# Substitutions in a minibinder against 3-hydroxyacyl-ACP dehydratase

The target was 3-hydroxyacyl-ACP dehydratase from Bacteroidota.

Target sequence: MKKLFTIESVTATEPGNFRATARLNTTHEVFQGHFPEVPILPGVCSLYLIRICTETILGKKLQYVAVGTCKFSSVVEPLREETLLMNAKTEVQEETNEIKVSAELQYGTHPVLKMQALMKEVGI

Starting binder: MEFEVRLPGGYLKLKLNEDGSIEFKMRPKSKAQARRLINFRAELLRRNGVSEREVERVKQILEGLIMR

In silico complex, binder last:
């Protein structure tokens, strides 16, 4: 199965903060089912990308615990190849050891989502 | 259009904006509870006339939080 994303870079910008770039496979089979007449990047895939990049920068396996705020912009149409650009800040919550992630994702110049979420390490 | 439900120990608030954007807050008690809520919410959206495409879009977003 071909990958939906090719992560090109995940770069720390400050302790806990990072920028990531990825290429979207615009011919991926997911777009046949979502949706045949208007291909749209599924939101689950965007949330997956954020988690994977966060895992990469922190060296941990993570899972989402909660979303404090999230706004998905309208739809992302993968008709042109564009760069997925992510900017994120992470902060460990000392009382719970959960990780607060504030992230923004763009496809080309099109905003995809802006989110504040909590993740926790999968160690169990 | 705005939907809210409270769960024991958790909640989901969802807003579908006229420009097509989606806002939400979600703190489920468990992945199992979240999955049941997501499916129930999808059916409620259908009953309120939300297109199947938009219902699926909302489901995909919310399911992204419980994927492992």
């Amino acid at each position: 199965m071909k990958k939906l994303f090719t992560i090109e870079s995940v770069t720390a910008t400050e302790p806990g903060n990072f920028r990531a770039t990825a290429r979207l496979n615009t011919t991926h089979e997911v777009f046949q089912g979502h949706f045949p007449e208007v291909p749209i990047l599924p939101g689950v895939c965007s949330l997956y990308l954020i988690r994977i990049c966060t895992e990469t920068i922190l060296g941990k396996k993570l899972q989402y615990v909660a979303v404090g705020t999230c706004k998905f912009s309208s739809v992302v149409e993968p008709l042109r190849e564009e760069t997925l650009l992510m900017n994120a800040k992470t902060e460990v919550q000392e009382e719970t050891n959960e990780i607060k992630v504030s992230a923004e994702l763009q496809y080309g110049t099109h905003p995809v989502l802006k989110m504040q979420a909590l993740m926790k390490e999968v160690g169990i | 259009m705005e939907f809210e439900v409270r769960l024991p120990g958790g909640y989901l608030k969802l807003k579908l904006n006229e420009d097509g954007s989606i806002e939400f807050k979600m703190r489920p008690k468990s992945k199992a509870q979240a999955r049941r809520l997501i499916n129930f919410r999808a059916e409620l959206l259908r009953r309120n006339g939300v297109s199947e495409r938009e219902v699926e879009r909302v489901k995909q977003i919310l399911e992204g939080l419980i994927m492992r």

Every structure and every effect on binding described here was predicted by computation rather than measured.

## The binder's third strand and second helix

The first variant changed R to W at position 27, in the binder's third strand, and ranked worse than the starting design. R27 had rested against the target's A66, whereas with tryptophan the binder could not be placed reliably. A rigid double ring may have suited this spot less well than a flexible, charged chain. The starting design remained the current lead.

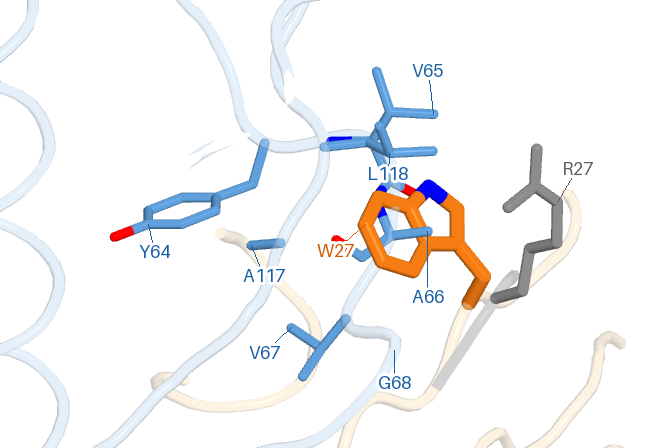
R to W at position 27, laid onto the earlier pose near target V65, A66 and V67, with the old side chain gray, the new one orange and target residues blue. Each close-up shows one of several predicted models, with close polar atoms joined by dashes; the text goes by what most predictions agree on, which may be fewer bonds.

Next came F to L at position 24, in the same strand, with I to N at position 61, in the second helix. The pair ranked far worse. F24 had lain against the target's V67, C70 and F72, and I61 against its G43 and F72. Both substitutions removed nonpolar surface, but the variant's pose was uncertain, and neither could be blamed alone.

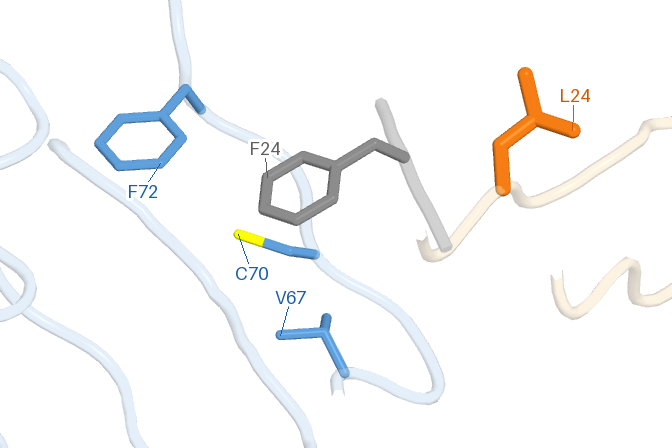
F to L at position 24, laid onto the earlier pose beside target V67, C70 and F72.

Two helix substitutions, E to A at position 56 and I to P at position 61, were together predicted to be very harmful. E56 had touched the target's F35, and I61 its G43 and F72. No dependable pose emerged. Proline lacks the backbone NH that a helix uses for hydrogen bonding, so distortion was plausible, although shortening E56 could also have contributed.

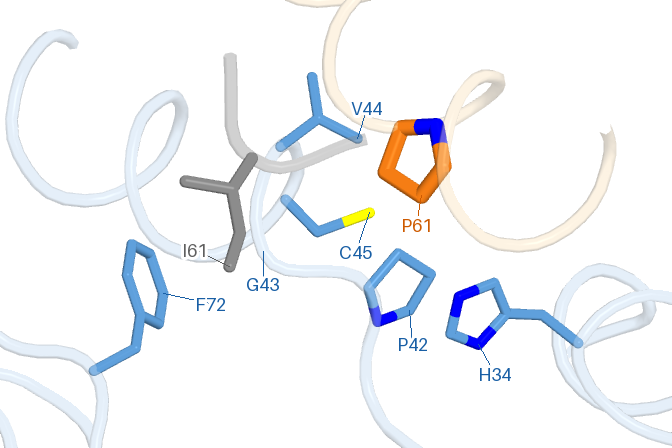
I to P at position 61, overlaid on the earlier pose near target G43, V44 and F72.

## The binder's tail and the paired strands

Changing M to F at position 67, in the binder's C-terminal tail, left the ranking about the same. Methionine had only grazed the target's V44. Phenylalanine lay against target Y48, and its backbone formed a hydrogen bond to target R51. These added contacts brought no clear predicted benefit, and the substitution was not kept.

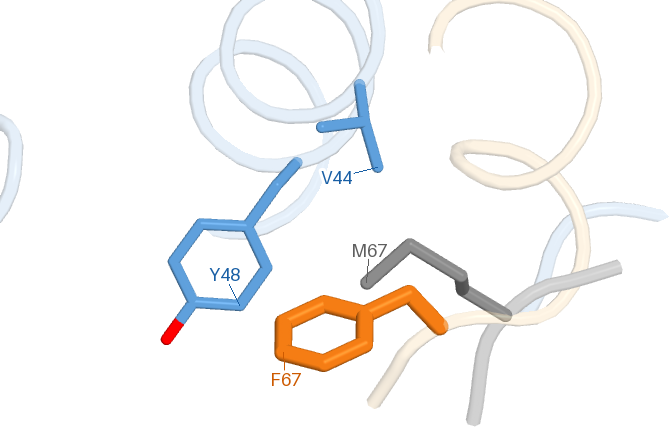
M to F at position 67, with target V44 and Y48.

With F to M at position 24 and R to P at position 57, the modelled interaction got weaker. The first removed the strand's aromatic ring from target V67, C70 and F72. The second put proline in the helix, where R57 had touched target V75 and hydrogen-bonded to the backbone of target S73. Either loss could have mattered, and the new arrangement was too uncertain to interpret.

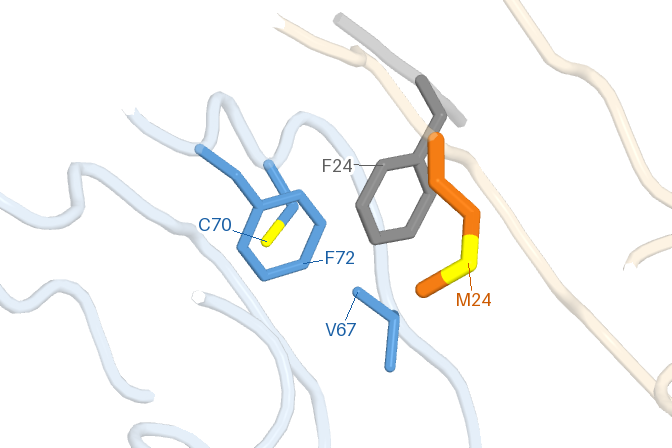
F to M at position 24, with target V67, C70 and F72.

A variant combining K to L at position 25 and I to M at position 61 was far less likely to bind, by the model. On the strand, K25 had sat against target G68, while I61 had met target G43 and F72 from the helix. Without a trustworthy pose, the effect of losing a positive charge could not be separated from that of a more flexible side chain at 61.

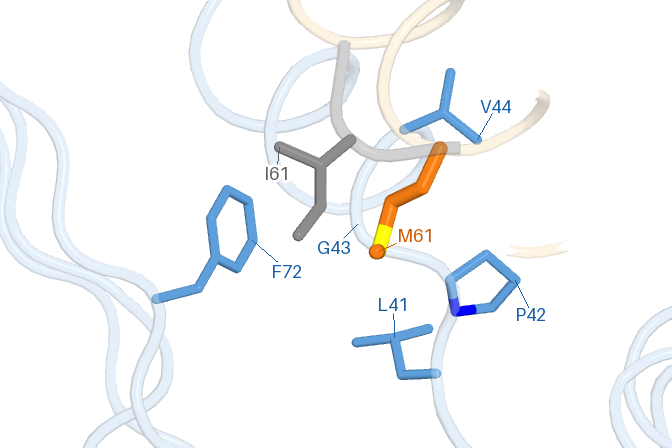
I to M at position 61, laid onto the earlier pose near target G43, V44 and F72.

Substituting P to F at position 28, in the third strand, made the design rank far better. Proline had made only glancing contact with the target's V65. Phenylalanine packed against target Y64 and V65 and formed a backbone hydrogen bond with V65. This extended a ladder in which binder residues 22, 24 and 26 already paired with target F72, C70 and V67.

Restoring a backbone NH probably let the strands pair further, while the ring added nonpolar contact. Elsewhere, binder D19, R53 and Q60 gained contacts with target S74, V38 and I40, respectively. This variant became the current lead.

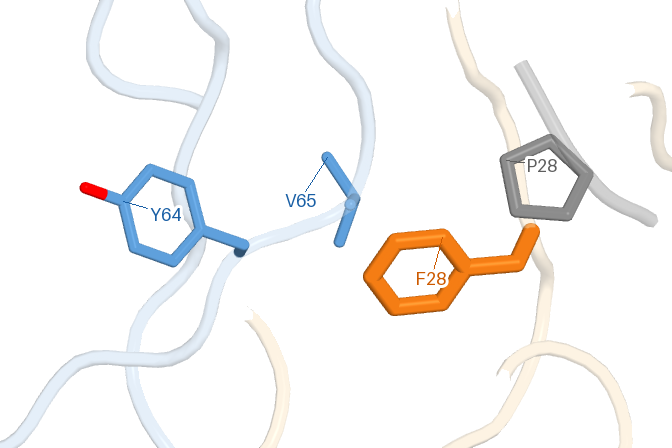
P to F at position 28, with target Y64 and V65.

## The surface around target C70 and F72

On that background, I to Y at position 22, in the third strand, was expected to hurt badly. Tyrosine kept the backbone pairing with target F72, packed against target P39, I40 and F72, and hydrogen-bonded to the backbones of P39, I40 and G43. However, the binder shifted, and its R53, R57 and Q60 lost contacts with target V38, S73 and I40. Accommodating the larger ring may have cost more than its contacts returned.

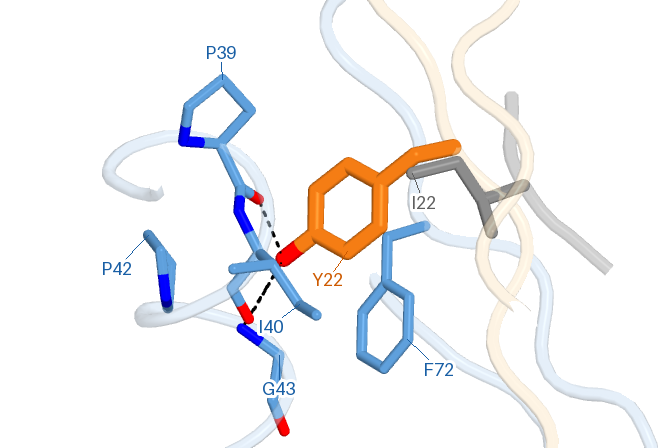
I to Y at position 22, with target P39, I40, G43 and F72.

Pairing E to L at position 23, in the strand, with I to F at position 61, in the helix, made the modelled interaction stronger. L23 lay against target K71, as the glutamate had. F61 retained the contacts with target G43 and F72 and also reached L47 and L113. Binder I22 and M67 gained packing, though D19, R53 and R57 each lost a contact. Fuller nonpolar packing was a plausible explanation, but the credit belonged to the pair, and both entered the current lead.

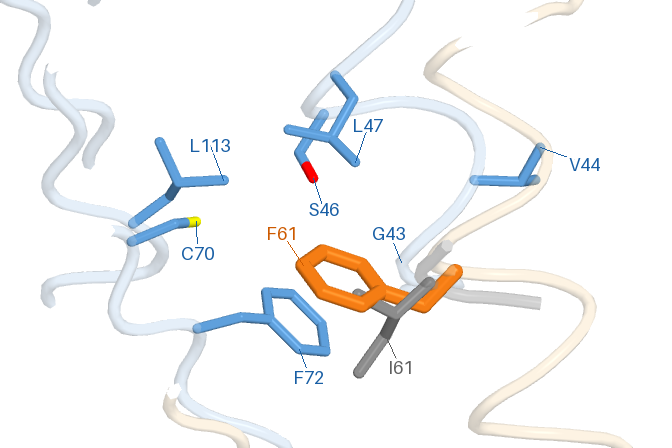
I to F at position 61, with target G43, L47, F72 and L113.

The combination of L to V at position 23 and R to Q at position 57 ranked far worse. Valine still touched target K71. On the helix, R57 had been hydrogen-bonded to target S74 in the current lead, whereas glutamine merely brushed target I40. Losing that bond or the positive charge might have explained the drop, but the shorter side chain at 23 could not be excluded.

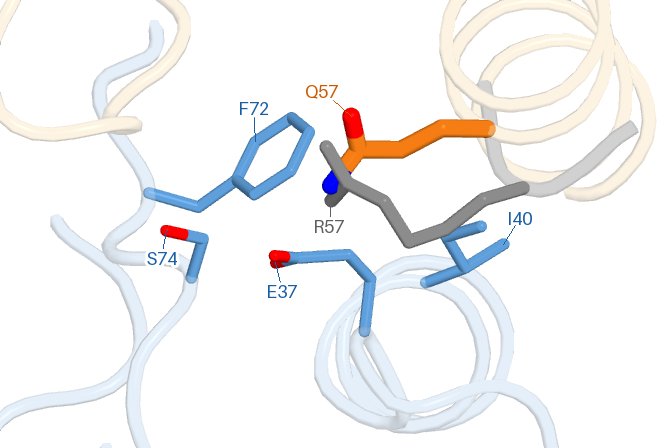
R to Q at position 57, with target E37, I40 and S74.

Introducing F to H at position 24 alongside F to Y at position 61 was predicted to be very harmful. F24 had covered target V67 and C70, and F61 had met target G43, L47, F72 and L113. Both replacements stayed aromatic but brought polar groups to a largely nonpolar surface, perhaps without suitable partners. The model offered no reliable pose in which to check this.

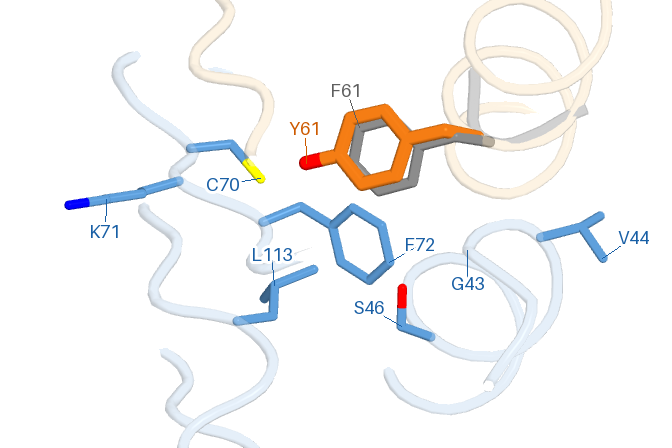
F to Y at position 61, overlaid on the earlier pose near target G43, F72 and L113.

A charge reversal in the strand, K to E at position 25, made the modelled interaction much weaker. Lysine had lightly touched target V67 and G68. Glutamate packed against G68, and binder S21 and M67 picked up contacts with target K71 and L4. The contacts did not explain the result.

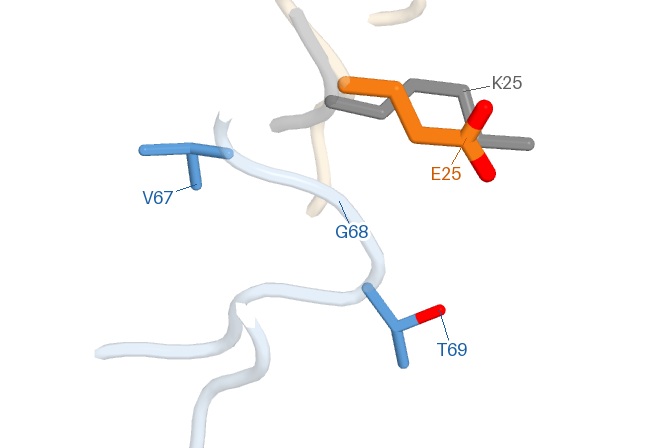
K to E at position 25, with target V67, G68 and T69.

Made alone, F to I at position 24 ranked far worse. Isoleucine preserved the strand's backbone hydrogen bond with target C70 but lost the side-chain packing against V67 and C70. New contacts elsewhere, including a salt bridge from binder R68 to target E55, did not compensate. Because this variant isolated position 24, it suggested that hydrophobicity was not enough there and that phenylalanine's reach and shape mattered.

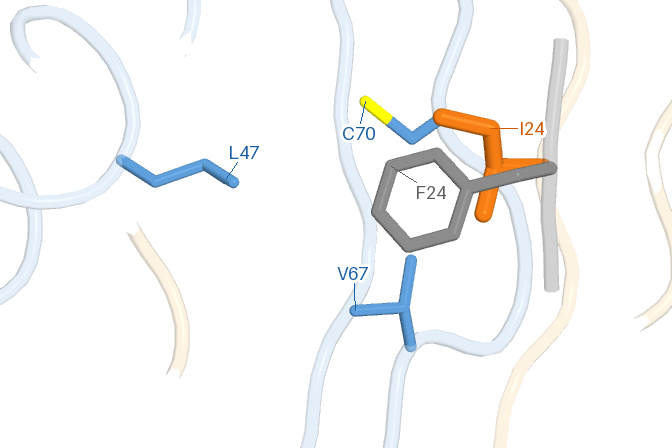
F to I at position 24, with target L47, V67 and C70.

## The binder's C terminus and target R51

At the tip of the tail, R to N at position 68 was expected to help. Arginine had made a backbone hydrogen bond to target R51, but had also held its positive charge close to that residue's own. Neutral asparagine only skimmed target Y48 and R51. Relief of charge repulsion probably outweighed the lost bond, and N68 joined L23, F28 and F61 in the current lead.

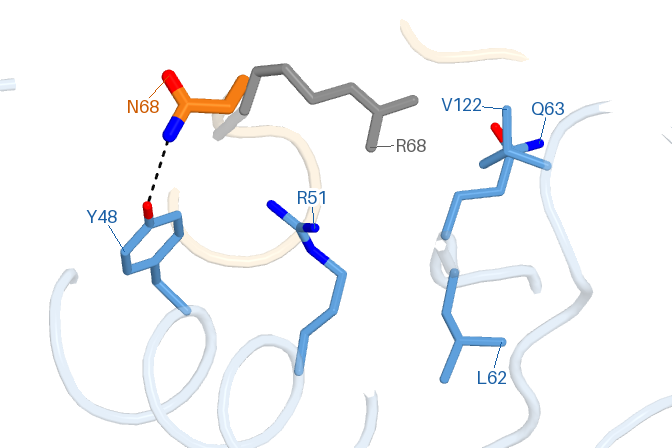
R to N at position 68, with target Y48, R51 and L62.

## Between the target's strand and helix

Trimming the third strand by I to V at position 22 left the design far less likely to bind, by the model. I22 had both paired with the backbone of target F72 and packed against that residue. Valine is only one carbon smaller, yet the binder no longer had a convincing placement. Taken with the tyrosine result, this suggested a narrow tolerance for size and shape.

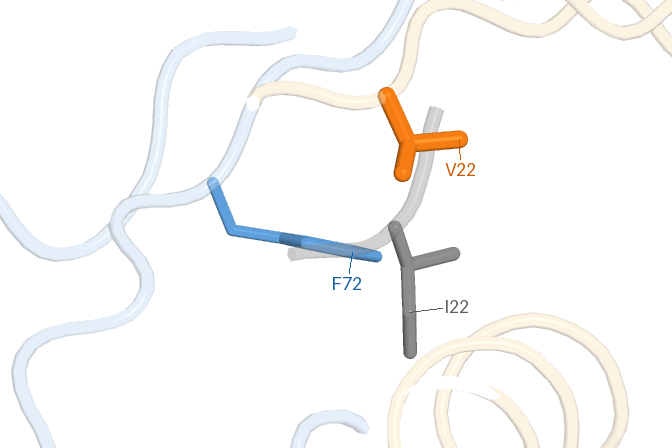
I to V at position 22, with target F72.

Another variant carried F to W at position 24 and F to Q at position 61, and it ranked far worse. Between them, the two phenylalanines had covered the target from V67, C70 and F72 on its strand to G43 and L47 on its helix. Tryptophan may have been too bulky, or glutamine poorly matched, but the uncertain pose left the cause open.

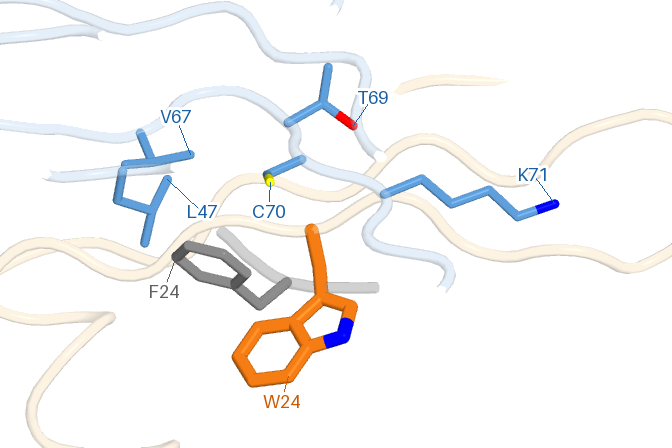
F to W at position 24, laid onto the earlier pose near target L47, V67 and C70.

Two neighboring helix substitutions, Q to S at position 60 and F to N at position 61, were together predicted to be helpful. Q60 had scarcely reached target F35 and V44, whereas serine settled against V44. N61 gave up the ring's contacts with target L47 and L113, kept G43 and F72, and hydrogen-bonded to the backbone of V44. Binder F24 also regained contact with target F72, and D19 with target S74. Both substitutions passed into the current lead.

A small polar side chain can suit a nonpolar site when it finds a hydrogen-bond partner, which may have happened here. N61 had earlier appeared in a variant that ranked far worse, but that design lacked F24 and differed at other positions too. Its value therefore seemed to depend on its surroundings.

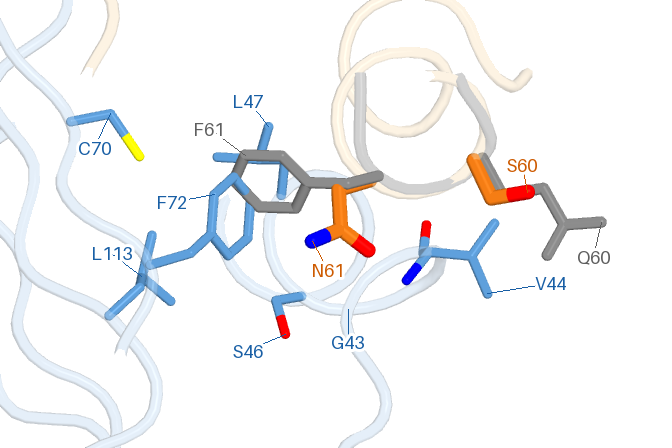
F to N at position 61 and Q to S at position 60, with target G43, V44, L47 and F72.

Within the third strand, I to K at position 22 plus M to F at position 26 made the modelled interaction much weaker. The original residues had paired with the backbones of target F72 and V67, and I22 had also packed against F72. The variant could not be positioned with confidence. A charged chain at the sensitive position 22 was a reasonable suspect, though the ring at 26 was never tested separately.

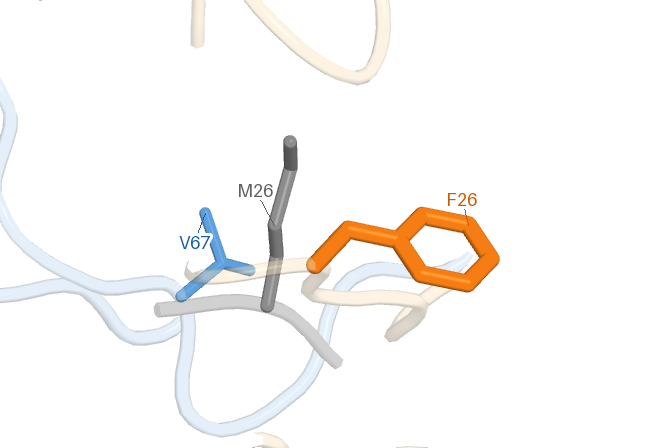
M to F at position 26, overlaid on the earlier pose beside target V67.

The helix substitution S to L at position 60 was predicted to be harmless, ranking about level with the current lead. Leucine rested against target V44 as serine had, and the backbone of binder N68 gained a hydrogen bond to target R51. The position appeared to accept either side chain, and serine was retained.

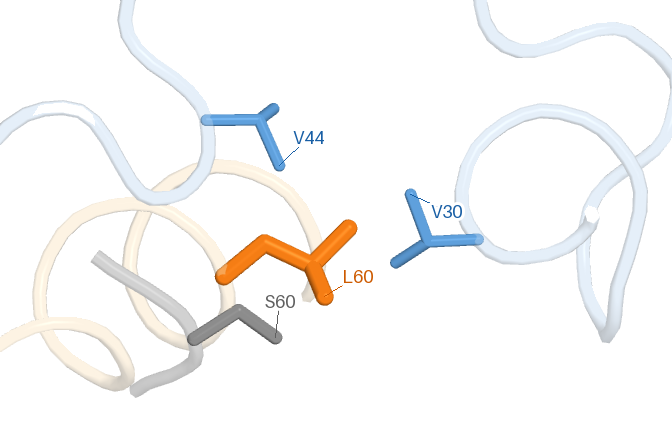
S to L at position 60, with target V30 and V44.

## The whole interface

The best design overall carried E to L at position 23, P to F at position 28, Q to S at position 60, I to N at position 61 and R to N at position 68. It ranked far better than the starting design, and its interface was predicted with confidence.

Final binder: MEFEVRLPGGYLKLKLNEDGSILFKMRFKSKAQARRLINFRAELLRRNGVSEREVERVKSNLEGLIMN

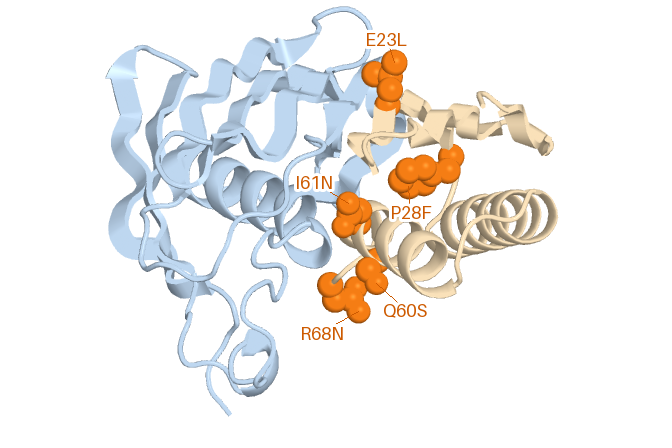
The whole final complex, with the target pale blue, the binder pale orange and the side chains that differ from the start as orange spheres.

The predictions favored a binder strand whose positions 22, 24, 26 and 28 paired with the backbones of target F72, C70, V67 and V65. Along it, they preferred isoleucine at 22 against F72, phenylalanine at 24 over V67, C70 and F72, and phenylalanine in place of proline at 28 against Y64 and V65. They also favored keeping the binder's K25 and R27, and possibly R57, although the reasons were less clear.

On the binder's helix, L65 covered target L47, Y64 and V67 but was never varied. Position 61 accommodated either a phenylalanine with broad packing or an asparagine bonded to the target's backbone, the latter ranking better in combination with S60. Position 60 accepted serine or leucine, and at 68 a neutral residue was preferred near target R51.

By these predictions, the things to avoid were resizing the binder's I22, replacing its F24, putting a negative charge at 25 or a positive one at 68, and probably placing proline within the contacting strand or helix.